The target was an Hpt (histidine phosphotransfer) domain-containing protein from Enterobacteriaceae. Its binding site was a mostly helical surface, where leucines and alanines lay among charged and polar side chains.

Target sequence: MSETSRAAFDEKRLAVLAQGNRSLMLTALRDAQRENRRDLEAARVAAREENYPSVKHHIHRLNGTAQLLGANELVNIAQRLEDRLPDAISTTELINVLDQIESSLNKLEQSIECFQS

Starting minibinder, 94 residues: SSEESRKKILKAIKKVIKKIKKEIKKAEGELKKKLEKQLKALEETAKIIKLLLEIASKFALNVAENADKLGNEPLKEALEELKKLAEEEIKKNQ

Predicted starting complex, target first:
Amino acid sequence: MSETSRAAFDEKRLAVLAQGNRSLMLTALRDAQRENRRDLEAARVAAREENYPSVKHHIHRLNGTAQLLGANELVNIAQRLEDRLPDAISTTELINVLDQIESSLNKLEQSIECFQS
Amino acid sequence: SSEESRKKILKAIKKVIKKIKKEIKKAEGELKKKLEKQLKALEETAKIIKLLLEIASKFALNVAENADKLGNEPLKEALEELKKLAEEEIKKNQ
């Protein structure tokens, strides 16, 4: 019960926004994942350039999209990283957290595929 | 521009919210419940529009279409405006 109650996204919140339209809920999930992957890639580019303010910008956007979805794991990782940018993180640690964000996006993708079927 | 579209759509959403709140005060039973559902969806959409204009526009269009089906004359003009703006934004990204 408790393990299965921890969905990768908040279906009820999306249902409110979409008024129960499942096709729209799925579209929003896919659009959000596309935006999240774009922001993650931009953050990786910025990290390689040591442009930490730009990393913070993209993580802030990703955090907002994750909050829309109720993707609590992703929100927690993104929020903690955002709070430490631009000053309190090494490049090595930054890359490690970006990898954690990618892993969380992959879990979210799996949940979306289950929702679709 | 995206910022101009965001401002126009948010303004249109807020206009519908204001009118729906007035209609809810007059409504009873099933109609009141349906109007409250439209209101909740619009309030949530307004919260996300600054970050997610394209997604928010799709939610706004869906609400406007569902609300229009209720046939509430006082809402008709505001819903038409919201539909138009949302459709225009969605088409820009196709």
């Amino acid at each position: 019960m408790s393990e299965t109650s921890r969905a990768a996204f908040d279906e009820k919140r999306l249902a409110v926004l979409a008024q129960g339209n499942r096709s729209l809920m799925l579209t929003a999930l896919r659009d959000a994942q596309r935006e999240n992957r774009r922001d993650l890639e931009a953050a990786r580019v910025a990290a390689r350039e040591e442009n930490y303010p730009s990393v913070k910008h993209h993580i802030h956007r990703l955090n907002g999209t994750a909050q829309l979805l109720g993707a609590n794991e992703l929100v927690n990782i993104a929020q903690r990283l955002e709070d430490r940018l631009p000053d309190a993180i090494s490049t090595t640690e930054l890359i490690n957290v970006l990898d954690q964000i990618e892993s969380s996006l992959n879990k979210l993708e799996q949940s979306i595929e289950c929702f679709q079927s | 521009s995206s910022e101009e579209s965001r401002k126009k759509i948010l303004k249109a959403i807020k206009k519908v919210i204001k009118k729906i709140k007035k209609e809810i005060k007059k409504a009873e039973g099933e109609l009141k419940k349906k109007l409250e559902k439209q209101l909740k969806a619009l309030e949530e959409t307004a919260k996300i529009i600054k970050l997610l204009l394209e997604i928010a526009s799709k939610f706004a269009l869906n609400v406007a279409e569902n609300a229009d089906k209720l046939g509430n004359e006082p809402l008709k003009e505001a819903l038409e405006e919201l539909k138009k703006l949302a459709e225009e934004e969605i088409k820009k990204n196709q």

The binder faced this site with its second and third helices and the loop between them. All structures and outcomes here were computed, so they are plausible predictions that no experiment has checked. Each mutant was compared with the parent sequence, meaning the best design up to that point.

The first mutant put tryptophan in place of Phe59, a residue of the binder's third helix that rested against target Leu17, Ala18, Leu24 and Ala28. Computed binding went down sharply. No reliable bound arrangement emerged, perhaps because the larger indole ring could not fit this hydrophobic patch.

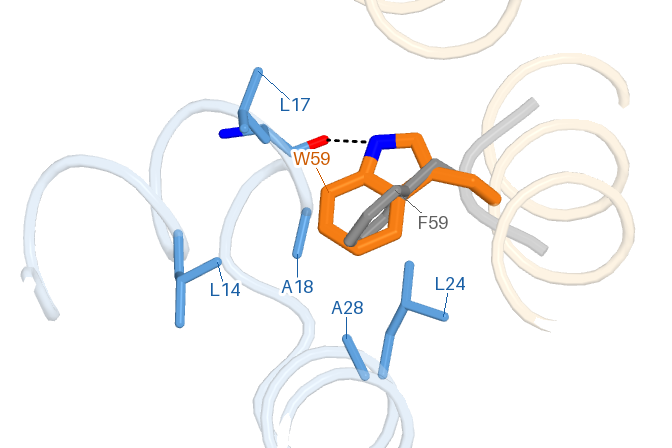
Tryptophan (orange) in place of binder Phe59 (gray), with target Leu14, Leu17, Ala18, Leu24 and Ala28 in blue. Dashes in these pictures mark polar contacts in a single prediction; the description keeps to bonds found in a majority of the models.

Valine in place of Phe59 offered the same leucines and alanines a smaller side chain. Predicted binding was greatly reduced. Valine reached only target Leu17, which suggested that being hydrophobic was not enough without the length to span the patch.

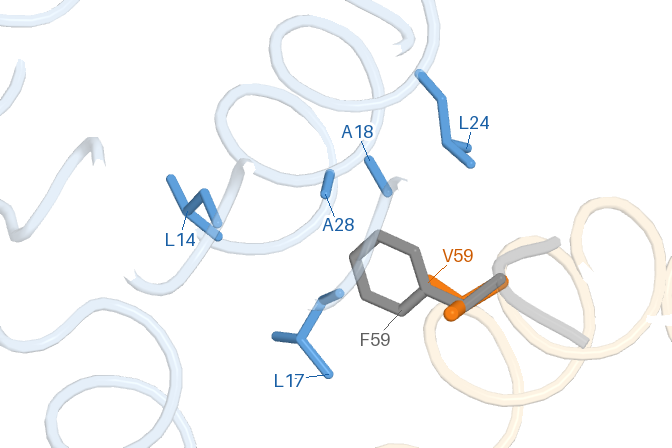
Valine in place of binder Phe59, with target Leu17, Ala18, Leu24 and Ala28.

One helical turn along came tyrosine in place of Asn62. The asparagine hydrogen-bonded to the target's Ala18 backbone and Asn21, and touched its Leu24. The modelled interface deteriorated badly. The binder's placement became uncertain, possibly because a bulky ring could not reproduce the small amide's close polar contacts.

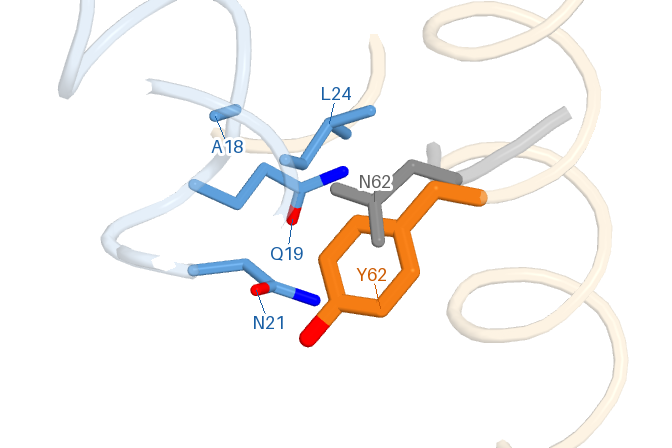
Tyrosine in place of binder Asn62, with target Ala18, Gln19, Asn21 and Leu24.

Glutamine in place of Phe59 put an amide where the ring had met the target's leucines and alanines. The predicted effect was strongly negative, and the complex could not be modelled with confidence. Burying an amide among nonpolar side chains would probably cost it its bonds to water with little in return.

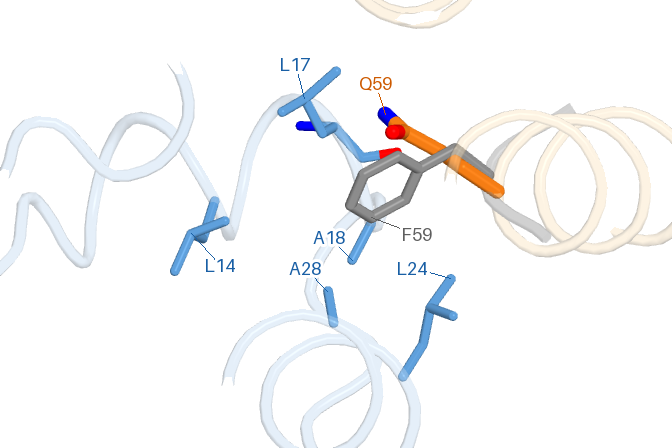
Glutamine in place of binder Phe59, overlaid on the parent's pose, with target Leu17, Ala18, Leu24 and Ala28.

On the binder's second helix, phenylalanine in place of Thr45 enlarged a residue that only grazed target Leu17. This edit was expected to reduce affinity severely. With no dependable pose to inspect, one could only infer that there was too little room for a ring.

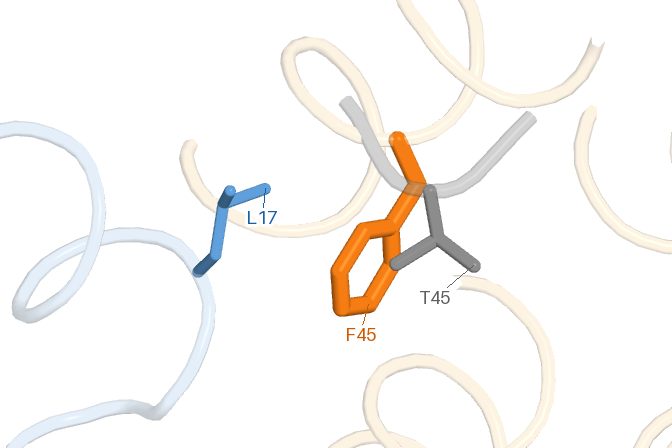
Phenylalanine in place of binder Thr45, with target Leu17.

Aspartate in place of Lys58 reversed a charge on the third helix, where the lysine lay against target Thr27 and formed a salt bridge with target Asp31. Computed binding fell steeply. The new carboxylate sat near that same Asp31, so an attraction had probably become a repulsion.

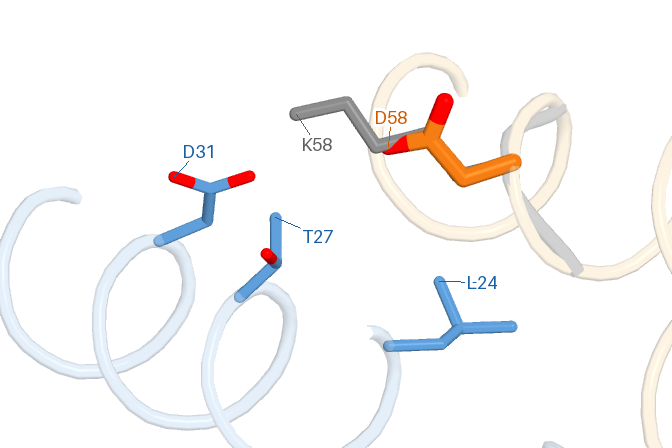
Aspartate in place of binder Lys58, with target Leu24, Thr27 and Asp31.

Next came glutamate in place of Asn62, the hydrogen-bond partner of target Ala18 and Asn21. Predicted binding was reduced. Glutamate still bonded to target Asn21 and touched Gln19 and Leu24, but the Ala18 backbone bond disappeared, and binder Lys37 and Ala41 lost touch with target Gln19. Unlike an amide, a carboxylate cannot donate a hydrogen bond, which may explain the loss.

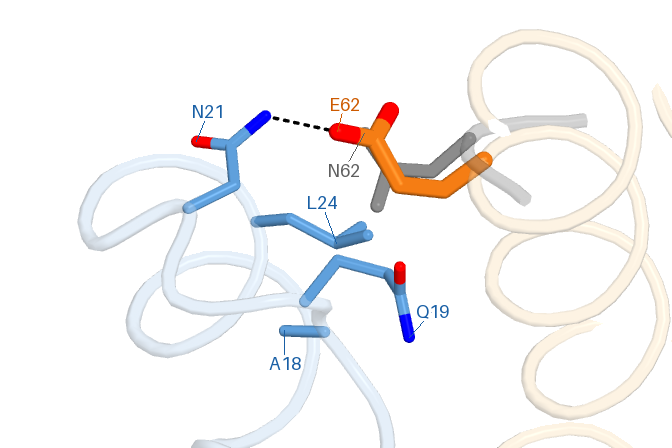
Glutamate in place of binder Asn62, with target Ala18, Gln19, Asn21 and Leu24.

Serine in place of Glu44 shortened a second-helix residue that made a salt bridge with target Arg13 and leaned on target Leu17. The modelled interface deteriorated. Serine kept the leucine contact, leaving the missing charge pair as the likely cause.

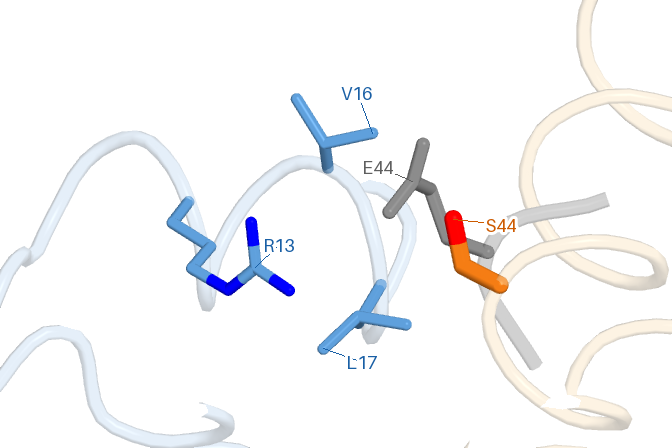
Serine in place of binder Glu44, with target Arg13, Val16 and Leu17.

With leucine in place of Phe59, an aliphatic side chain took over the ring's hydrophobic patch. Computed binding went down, though less than with valine. Leucine reached target Leu17, Ala18 and Leu24 but missed Ala28, consistent with a fit that was closer yet still incomplete.

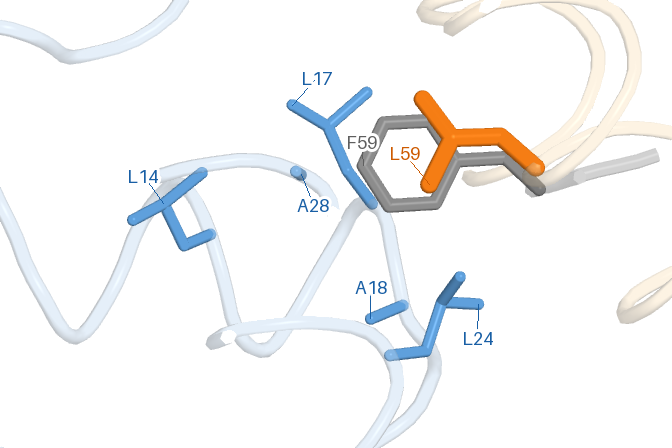
Leucine in place of binder Phe59, with target Leu17, Ala18, Leu24 and Ala28.

Threonine in place of Ala41 added a hydroxyl where the second helix touched target Gln19. Predicted binding was essentially unchanged, and the starting design remained the parent sequence. Threonine hydrogen-bonded to the target's Val16 backbone and Gln19 and met its Leu17, while binder Lys37 lost its contact with target Gln19. The new bonds may only have repaid the cost of taking polar groups out of water.

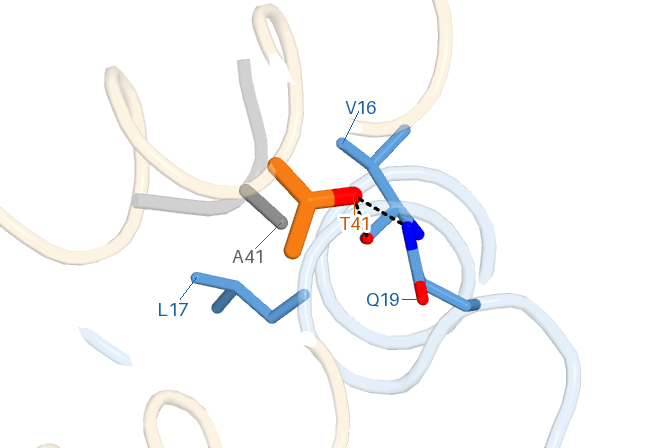
Threonine in place of binder Ala41, with target Val16, Leu17 and Gln19.

At the end of the second helix, glutamine in place of Leu51 changed a residue that sat against target Gly64. Computed binding went up, and this mutant became the parent sequence. Glutamine only brushed target Arg61 and Gly64, so its contacts did not explain the gain. A polar group may simply have suited this edge of the interface better.

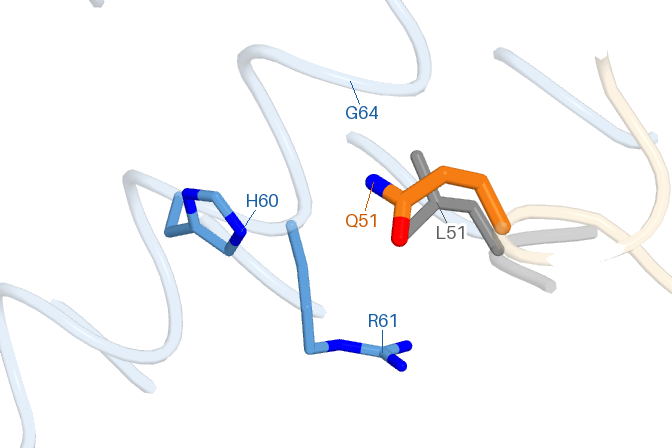
Glutamine in place of binder Leu51, with target His60, Arg61 and Gly64.

In the adjoining loop, asparagine in place of Leu52 altered a side chain that contacted target Thr65 and Leu68. The modelled interface improved, and the edit joined Gln51 in the parent sequence. Asparagine hydrogen-bonded to target Glu35 and Thr65, plausibly satisfying polar groups that leucine could not.

Other contacts shifted too and may have contributed. Binder Gln51 gained a hydrogen bond to target Gln67, and binder Glu44 and Ile48 reached target Val16 and Leu17, respectively. Binder Glu54 was no longer near the like charge of target Asp31. Meanwhile, binder Lys58 left target Thr27, and binder Asn62 lost its bond to target Asn21.

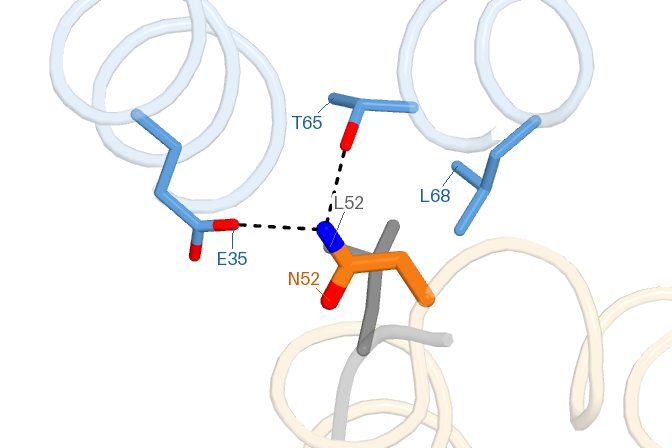
Asparagine in place of binder Leu52, with target Glu35, Thr65 and Leu68.

Glutamate in place of Lys37 reversed the charge of a second-helix residue lying against target Gln19. The predicted effect was neutral, and the edit was not kept. Glutamate scarcely reached that glutamine, and binder Gln38 lost its hydrogen bond to it, suggesting that these contacts contributed little.

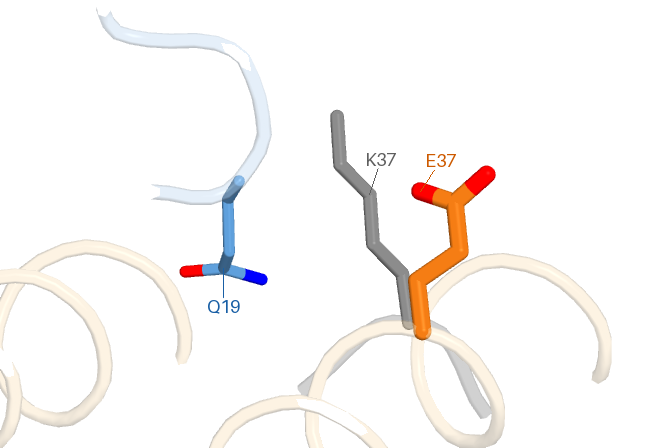
Glutamate in place of binder Lys37, with target Gln19.

Another mutant carried isoleucine in place of Phe59, whose ring still covered target Leu17, Ala18, Leu24 and Ala28. It was expected to reduce affinity. Of these, isoleucine touched only Leu17. Binder Asn62 regained its bond to target Asn21 and binder Glu44 lost target Val16, but poor coverage of the patch seemed the likeliest cause.

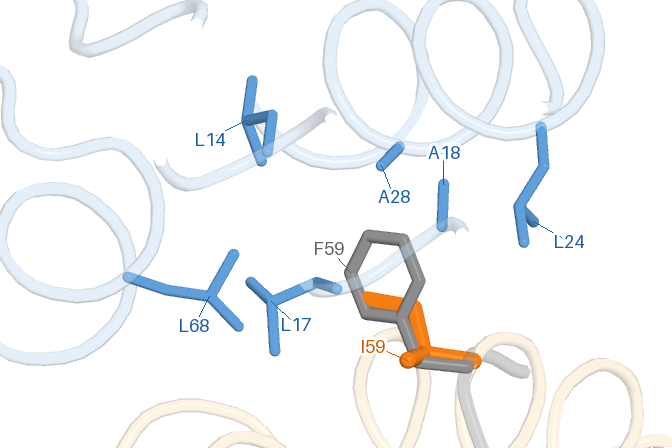
Isoleucine in place of binder Phe59, with target Leu17, Ala18, Leu24, Ala28 and Leu68.

Alanine in place of Val63 trimmed a third-helix contact with target Gln19. Computed binding stayed about level, so the parent sequence was retained. Alanine made only glancing contact there, and binder Ile55 lost touch with target Ala28. The valine's extra bulk was apparently dispensable.

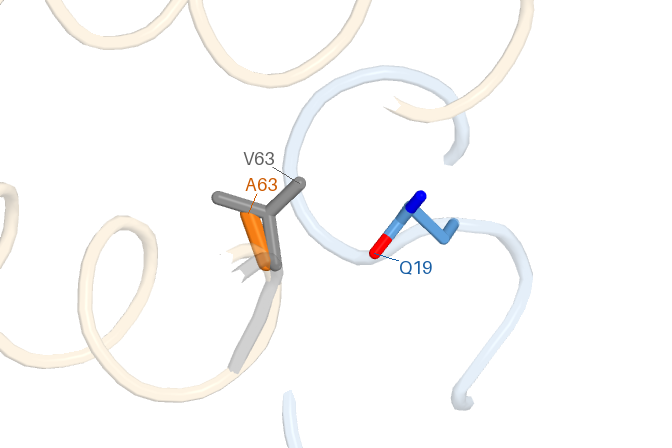
Alanine in place of binder Val63, with target Gln19.

Lysine in place of Ile48 put a charge where the second helix met target Leu17 and Leu68. Predicted binding was about the same, and the edit was not carried forward. Lysine kept both leucine contacts, probably through its hydrocarbon stem. Its charge lay near target Arg13, a cost perhaps offset by a new hydrogen bond from binder Gln51 to the backbone of target Leu68.

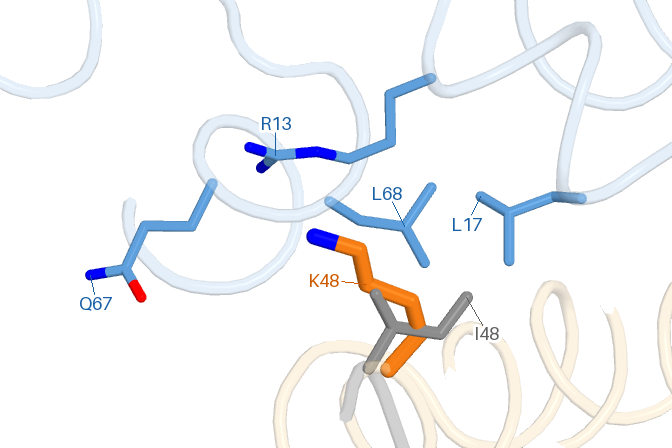
Lysine in place of binder Ile48, with target Arg13, Leu17, Gln67 and Leu68.

The best design overall carried glutamine in place of Leu51 and asparagine in place of Leu52. Its predicted binding was greatly improved over the start, and its interface was modelled with confidence.

Final sequence: SSEESRKKILKAIKKVIKKIKKEIKKAEGELKKKLEKQLKALEETAKIIKQNLEIASKFALNVAENADKLGNEPLKEALEELKKLAEEEIKKNQ

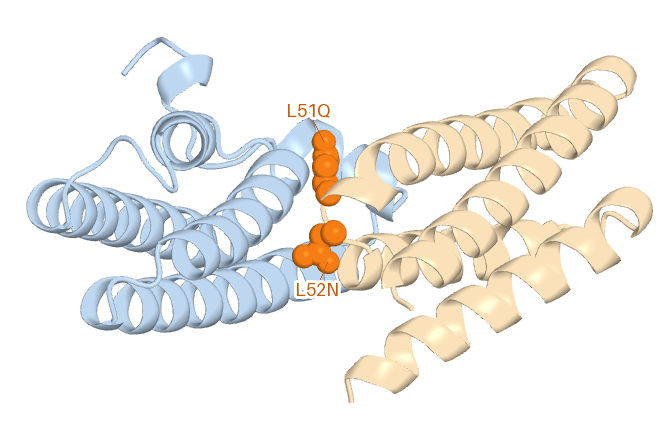
The whole final complex, with the target in pale blue, the binder in pale orange, and binder Gln51 and Asn52 as orange spheres.

Taken together, the predictions favored a binder with phenylalanine at position 59, spanning target Leu17, Ala18, Leu24 and Ala28. Around it, they favored binder Glu44 opposite target Arg13, binder Lys58 opposite target Asp31, and the small amide of binder Asn62 at the target's Ala18 backbone. At binder positions 51 and 52, they preferred amides to leucines, within hydrogen-bonding reach of target Gln67, Glu35 and Thr65. Binder positions 37, 41, 48 and 63 each tolerated the edit tried, without a predicted gain. The changes to avoid, by these predictions, were larger, smaller or polar side chains at 59, aromatic bulk at 45 or 62, negative charge at 58 or 62, and loss of the carboxylate at 44.